Interviewer: The target is a cysteine-rich CPCC domain-containing protein from Rhodobacterales: MSDKKPNISDMFVTLIAKMEARDLSGAKDIDGWFLCPCCQQPTLTEREEYETCPLCLWIDDGQDDGDADDLLPMSENEQTLTQARANFADHGDRFTADASRDAVVQTPARKAALRYLEEVRAGKPFDIEAFHTRLAKLEEHP

The starting binder is a nanobody, numbered sequentially rather than by an antibody scheme: DVQLVESGGGLVQPGGSLRLSCAASESISKIKVMAWYRQGPGEQRELVAVIIGKTKIFYADSVKGRFTISRDNAKNMVYLLMSNLRPEDTAVYYCNRNEDAPWGQGTQVTVSS

How does it sit?

Designer: Binder Val33, Leu47, Val50 and Ile52 gather around Phe12 on a target helix. Binder Lys32, Lys54 and Lys56 form salt bridges with target Glu49, Glu51 and Glu76. All structures and outcomes here are computed, not measured in a lab.

Interviewer: Hypothetically, would V33A, G53A and K56F make it bind worse or better?

Designer: Better, by prediction. Binder Ala33 keeps target Phe12 while releasing Ile16 and Met19, and binder Ala53 meets target Glu49. Binder Phe56 gives up a salt bridge and hydrogen bond to lie against target Tyr50, Met74 and Glu76, a surface that may suit a ring. The changes share the credit and become the running best.

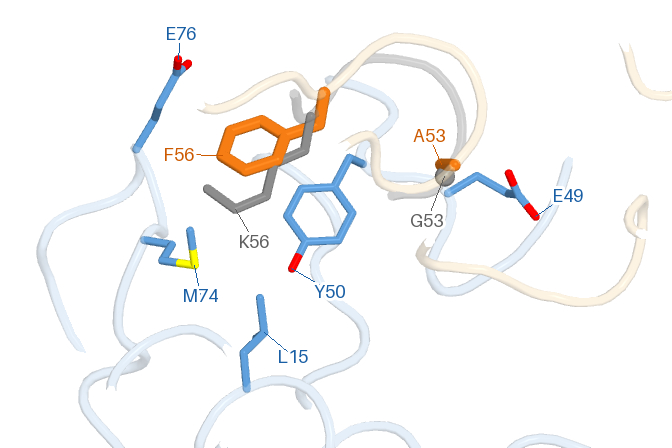
K56F and G53A beside target Glu49, Tyr50, Met74 and Glu76, with old side chains gray, new ones orange and target residues blue. Throughout, dashed lines are the polar contacts of just the one model drawn; only those that persist from model to model count as bonds in the text.

Interviewer: Do A33K, F58Y and E99P compromise binding relative to the running best?

Designer: Yes, severely, the model predicts. It finds no reliable placement, so new contacts are unknown. Binder Ala33 lies against target Phe12, plausibly a poor home for a long, charged lysine.

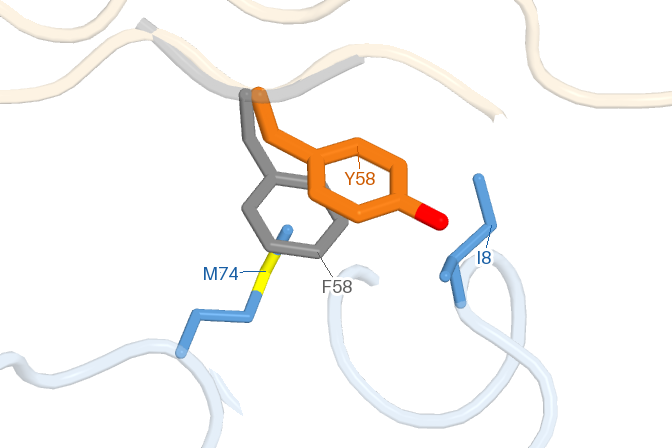
F58Y laid onto the earlier design's pose, near target Ile8 and Met74.

Interviewer: Compare the F58V, N98A and E99P variant with the running best: which binds more tightly?

Designer: The variant, as modelled. Binder Val58 reaches target Ile8 and Met74 with less bulk. Binder positions 98 and 99 lose hydrogen bonds to target Glu20 and Ser9, while Pro99 rests against target Phe12 and Val13. Nonpolar contact may be worth more here. All three carry forward.

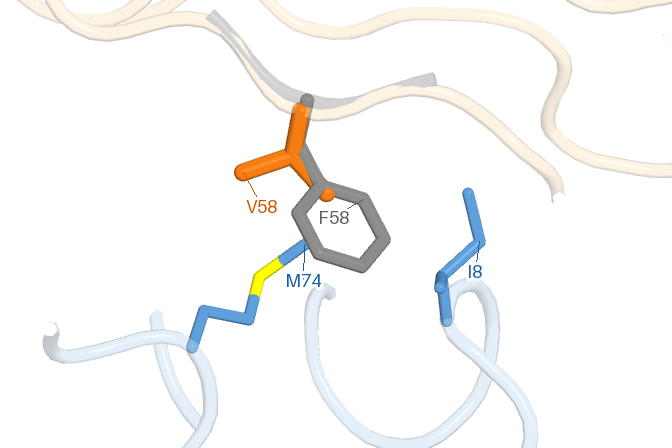
F58V near target Ile8 and Met74.

Interviewer: Would V50H, F56V and D100E make binding worse or better?

Designer: Far worse, in prediction, with no trustworthy arrangement. Histidine puts polarity where binder Val50 meets target Phe12, and valine removes the binder's ring beside target Tyr50. Either could be costly.

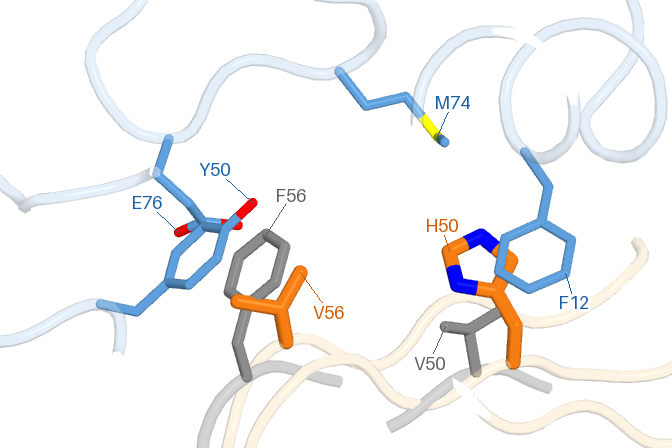
F56V and V50H near target Phe12, Tyr50, Met74 and Glu76.

Interviewer: Do A33L, I52A and D100S compromise binding?

Designer: Yes, the predicted loss is large, and the docking is uncertain. Binder Leu33 may crowd target Phe12, while binder Ala52 may be too short to reach target Tyr50 as isoleucine does.

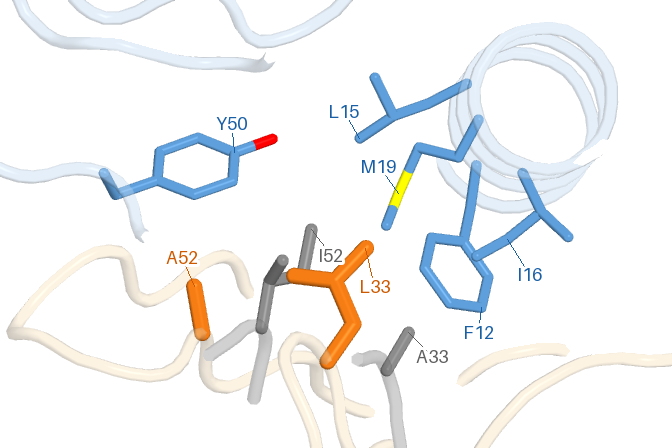
A33L and I52A near target Phe12, Leu15, Met19 and Tyr50.

Interviewer: Which binds more tightly, the F56Y, V58I and D100S variant or the running best?

Designer: Neither; the predictions look equivalent. Binder Tyr56 adds hydrogen bonds to the backbone of target Met74 and Glu76, binder Ile58 keeps valine's partners, and binder Ser100 removes a negative charge near target Glu20. These apparent advantages bring no net gain, so the running best stays.

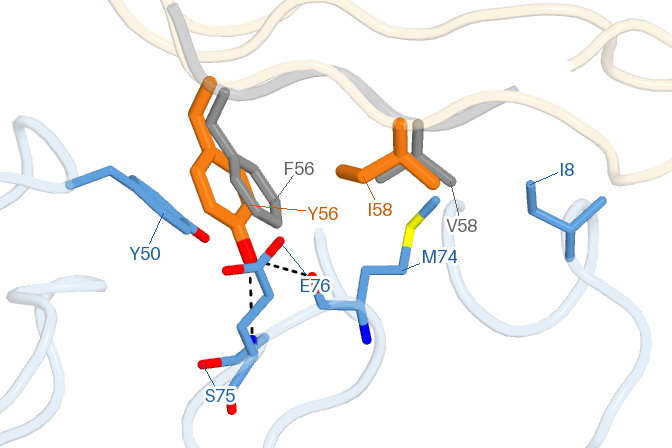
F56Y and V58I near target Ile8, Tyr50, Met74 and Glu76.

Interviewer: Hypothetically, would K32R, A35Y and A53R help or hurt?

Designer: They are predicted to hurt greatly, leaving no dependable pose. Arginine might seem suited to target Glu49, which binder Lys32 and Ala53 both contact, but every change adds bulk. Binder Tyr35 may not fit where alanine meets target Phe12.

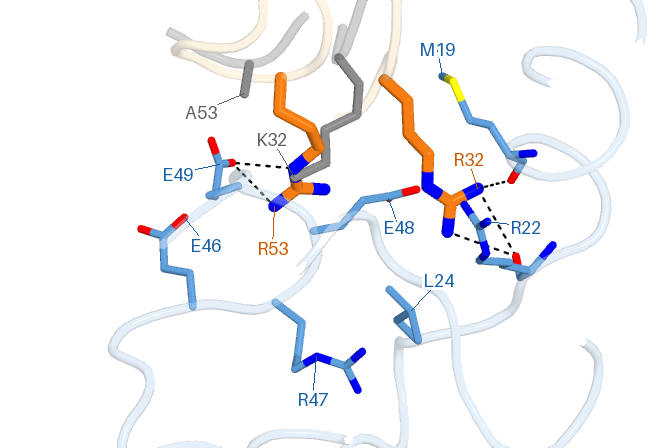
K32R and A53R near target Met19, Glu46, Glu48 and Glu49.

Interviewer: Do A53T, R97S and P99V compromise binding?

Designer: Yes, by prediction. Binder Thr53 gains a hydrogen bond to the backbone of target Glu49, but the nanobody shifts. Binder positions 35 and 99 both lose target Phe12, and binder Lys32 switches from target Glu49 to Glu48. The thinner cover over that phenylalanine may explain it.

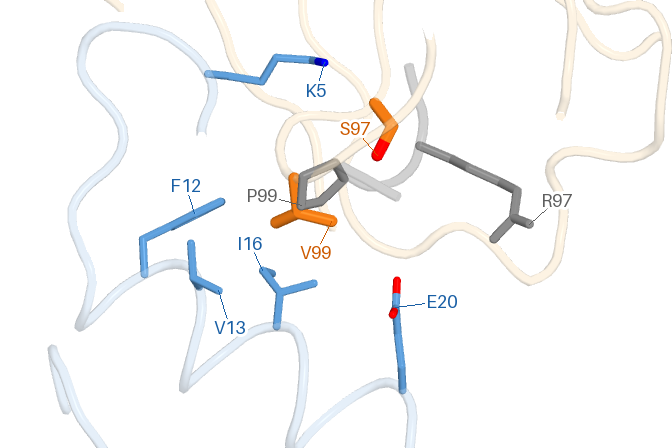
P99V and R97S near target Lys5, Phe12, Val13 and Ile16.

Interviewer: Compare the K32N, V50Q and F56A variant with the running best.

Designer: The running best is predicted to bind far more tightly; the variant has no convincing placement. The binder loses the charge that pairs with target Glu49, a nonpolar partner for target Phe12 and the ring against target Tyr50, so blame cannot be apportioned.

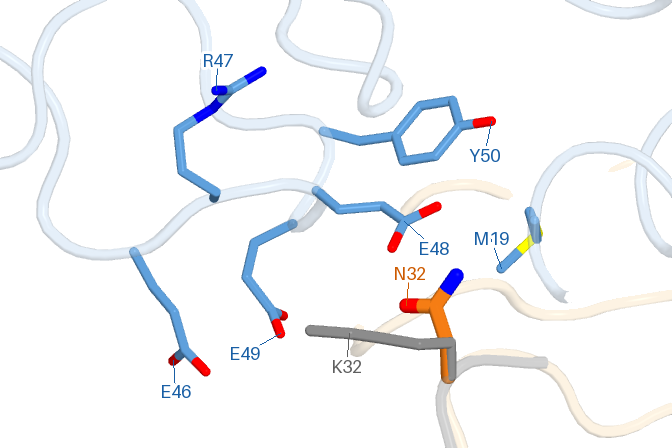
K32N laid onto the earlier design's pose, near target Met19, Glu48 and Glu49.

Interviewer: Would I52H, K54R and Y59F make it worse or better?

Designer: Worse, the model says. Binder His52 hydrogen-bonds to target Glu48 and Tyr50, and binder Arg54 forms salt bridges with target Glu46 and Glu49. However, binder Ala33 loses target Phe12 and binder Val58 loses target Met74. The polar gains apparently fail to repay the lost packing.

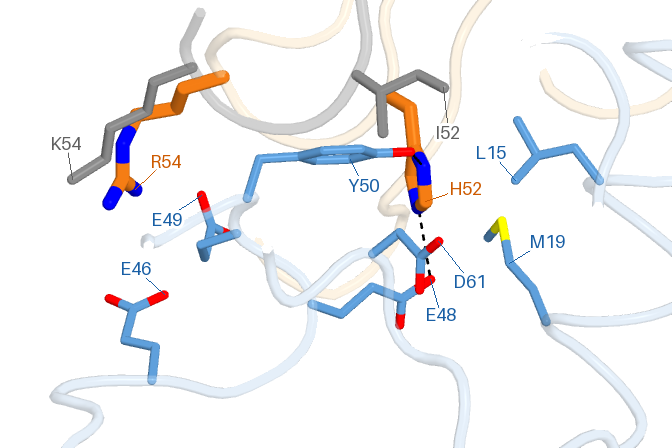
I52H and K54R near target Leu15, Glu46, Glu48, Glu49 and Tyr50.

Interviewer: Do V58I, Y59W and A98P compromise binding?

Designer: Yes, as modelled. Binder Ile58 keeps the same partners, and binder Trp59 only grazes target Ile8, as tyrosine does. Binder Pro98 reaches target Phe12, but binder Pro99 leaves target Val13. Adjacent prolines may distort the loop, though the contacts don't settle it.

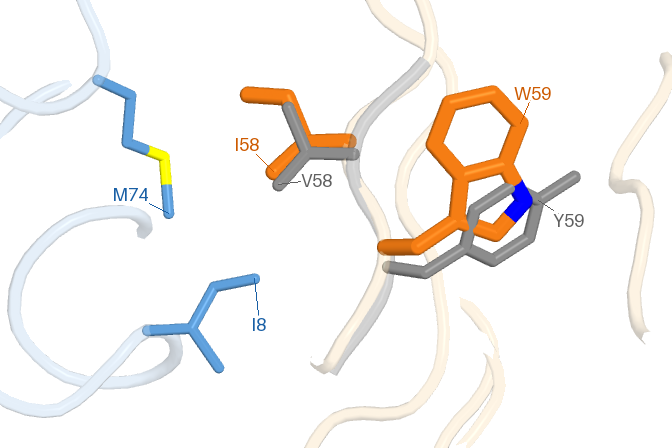
V58I and Y59W near target Ile8 and Met74.

Interviewer: Which binds more tightly, the A35Q, I52V and V58F variant or the running best?

Designer: The running best, by a wide predicted margin. Binder Phe58 adds contact with target Phe12, but binder Gln35 meets target Ile16 instead of that ring, and binder Ala33 loses it too. Glutamine may disrupt the close fit that the alanines allow.

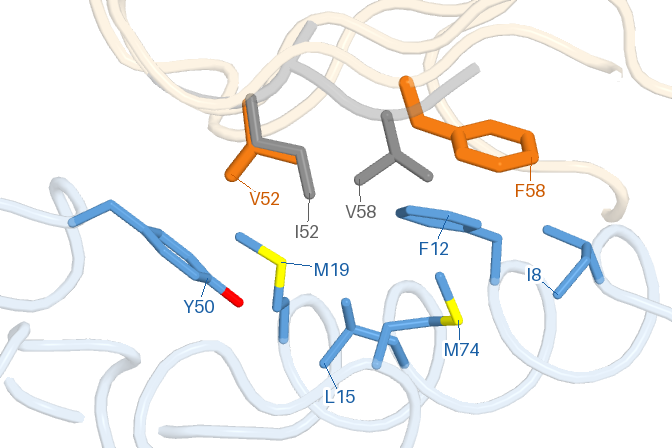
I52V and V58F near target Ile8, Phe12, Met19, Tyr50 and Met74.

Interviewer: Would A35W, I52L and P99H make binding worse or better?

Designer: Much worse, computationally. Binder Trp35 touches target Phe12 and Ile16, and binder Leu52 leaves target Tyr50 for the helix. The nanobody shifts, and its positions 33, 47 and 99 lose target Phe12. The added bulk may be displacing it.

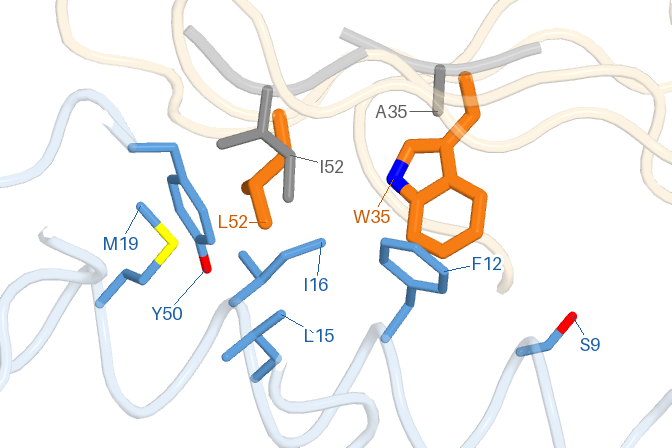
I52L and A35W near target Phe12, Ile16, Met19 and Tyr50.

Interviewer: Do I28L, F56Y and I57T compromise binding?

Designer: No, they are a predicted improvement, and they carry forward. Binder Tyr56 keeps the ring contacts and hydrogen-bonds to the backbone of target Met74 and Glu76. Binder Ile52 gains target Leu15, and binder Lys54 pairs with target Glu46. Binder Leu28 and Thr57 make no lasting contact, yet may matter indirectly, since the earlier F56Y variant only tied.

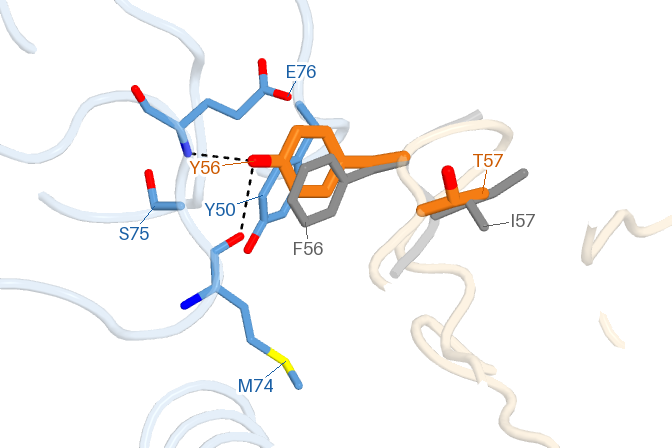
F56Y and I57T near target Tyr50, Met74, Ser75 and Glu76.

Interviewer: Compare the I52V, A53Y and K54N variant with the new running best.

Designer: The running best is expected to bind far more tightly. Binder Val52 loses target Leu15, binder Asn54 loses the salt bridge to target Glu46, and binder Tyr53 finds no new partner. Binder Tyr56 also loses its hydrogen bonds to the target backbone, suggesting a disturbance across the loop.

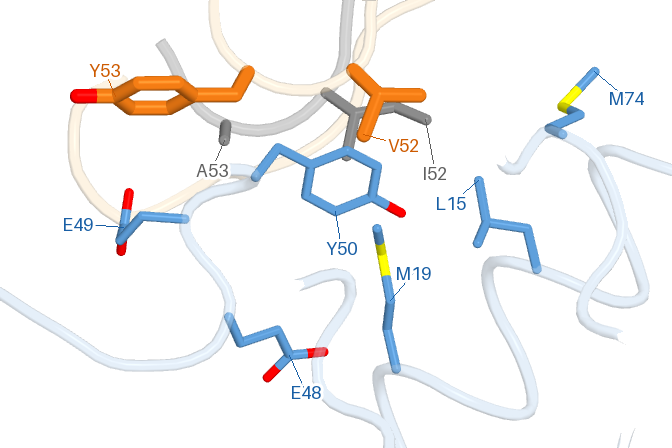
I52V and A53Y near target Leu15, Glu49 and Tyr50.

Interviewer: Would A33V, Y56K and V58D help or hurt?

Designer: They hurt badly in the prediction. Binder Val33 regains target Met19, and binder Lys56 restores the salt bridge to target Glu76 at the price of the ring. Binder Asp58 puts a charge against nonpolar target Ile8 and Met74, probably paying to shed water with nothing to pair with.

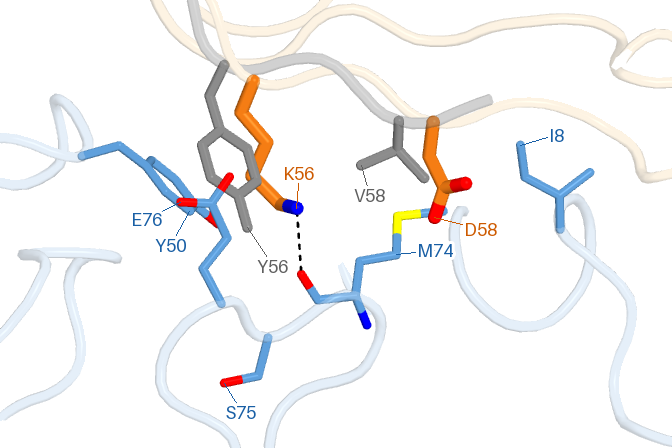
Y56K and V58D near target Ile8, Tyr50, Met74 and Glu76.

Interviewer: Do K32P, A35S and V58D compromise binding?

Designer: Yes, heavily, as modelled. Binder Pro32 keeps target Met19 but cannot form the salt bridge to target Glu49. Binder Ser35 brings a hydroxyl to target Phe12, and binder Asp58 again faces nonpolar partners. Each is a plausible mismatch.

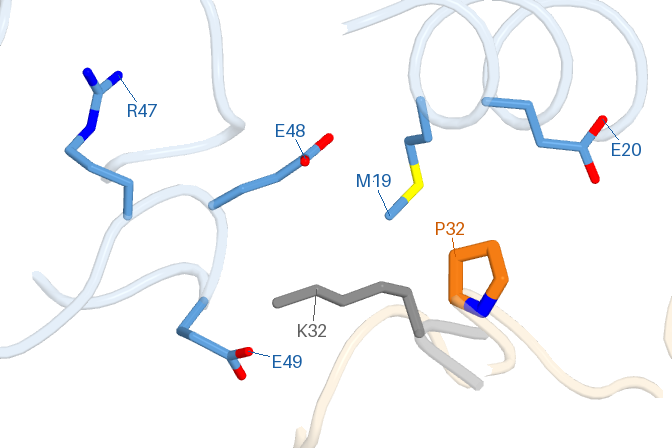
K32P near target Met19, Glu48 and Glu49.

Interviewer: Which binds more tightly, the I52Y, Y56F and V58E variant or the running best?

Designer: The running best, by far, in prediction. Binder Tyr52 gains a hydrogen bond to target Glu48, but binder Phe56 lacks the hydroxyl for bonding to the target backbone. Binder Glu58 sits among target Ile8, Met11 and Met74, again suggesting that acid is unwelcome there.

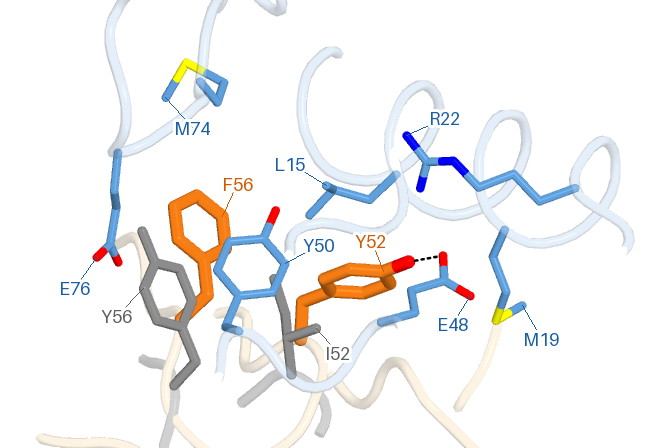
Y56F and I52Y near target Leu15, Glu48, Tyr50, Met74 and Glu76.

Interviewer: Which design is best overall?

Designer: The one from round fourteen, carrying I28L, V33A, G53A, K56Y, I57T, F58V, N98A and E99P. Its interface is confidently modelled, and it is predicted to bind far better than the start.

Its sequence is: DVQLVESGGGLVQPGGSLRLSCAASESLSKIKAMAWYRQGPGEQRELVAVIIAKTYTVYADSVKGRFTISRDNAKNMVYLLMSNLRPEDTAVYYCNRAPDAPWGQGTQVTVSS

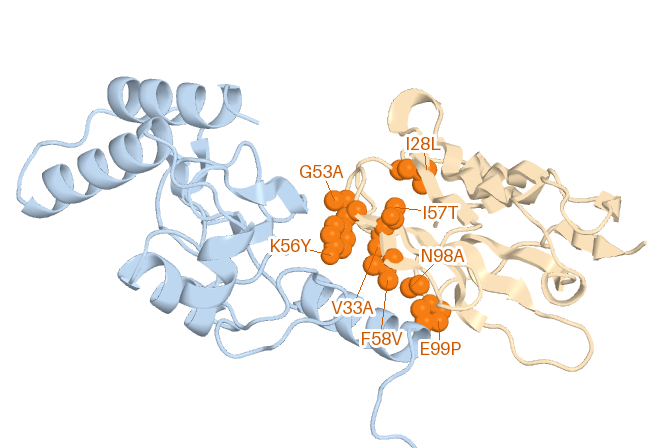
The whole final complex, with the target pale blue, the binder pale orange and side chains that differ from the start as orange spheres.

Interviewer: What does this target want from a binder?

Designer: The predictions favor a close nonpolar fit around target Phe12, built from binder Ala33, Ala35, Leu47 and Val50, with binder Pro99 against target Val13. They favor isoleucine at binder position 52, spanning target Leu15 and Tyr50, and a compact hydrophobic residue at 58 for target Ile8 and Met74. Binder position 56 does best with a ring against target Tyr50, with tyrosine also reaching the target backbone. Binder Lys32 and Lys54 complement target Glu49 and Glu46, with small Ala53 beside them.

Because the changes come in groups, these preferences are inferences. The predictions discourage bulk at binder positions 33 and 35, polar residues at 50, acids at 58, and adding hydrogen bonds or salt bridges at the expense of the fit around target Phe12.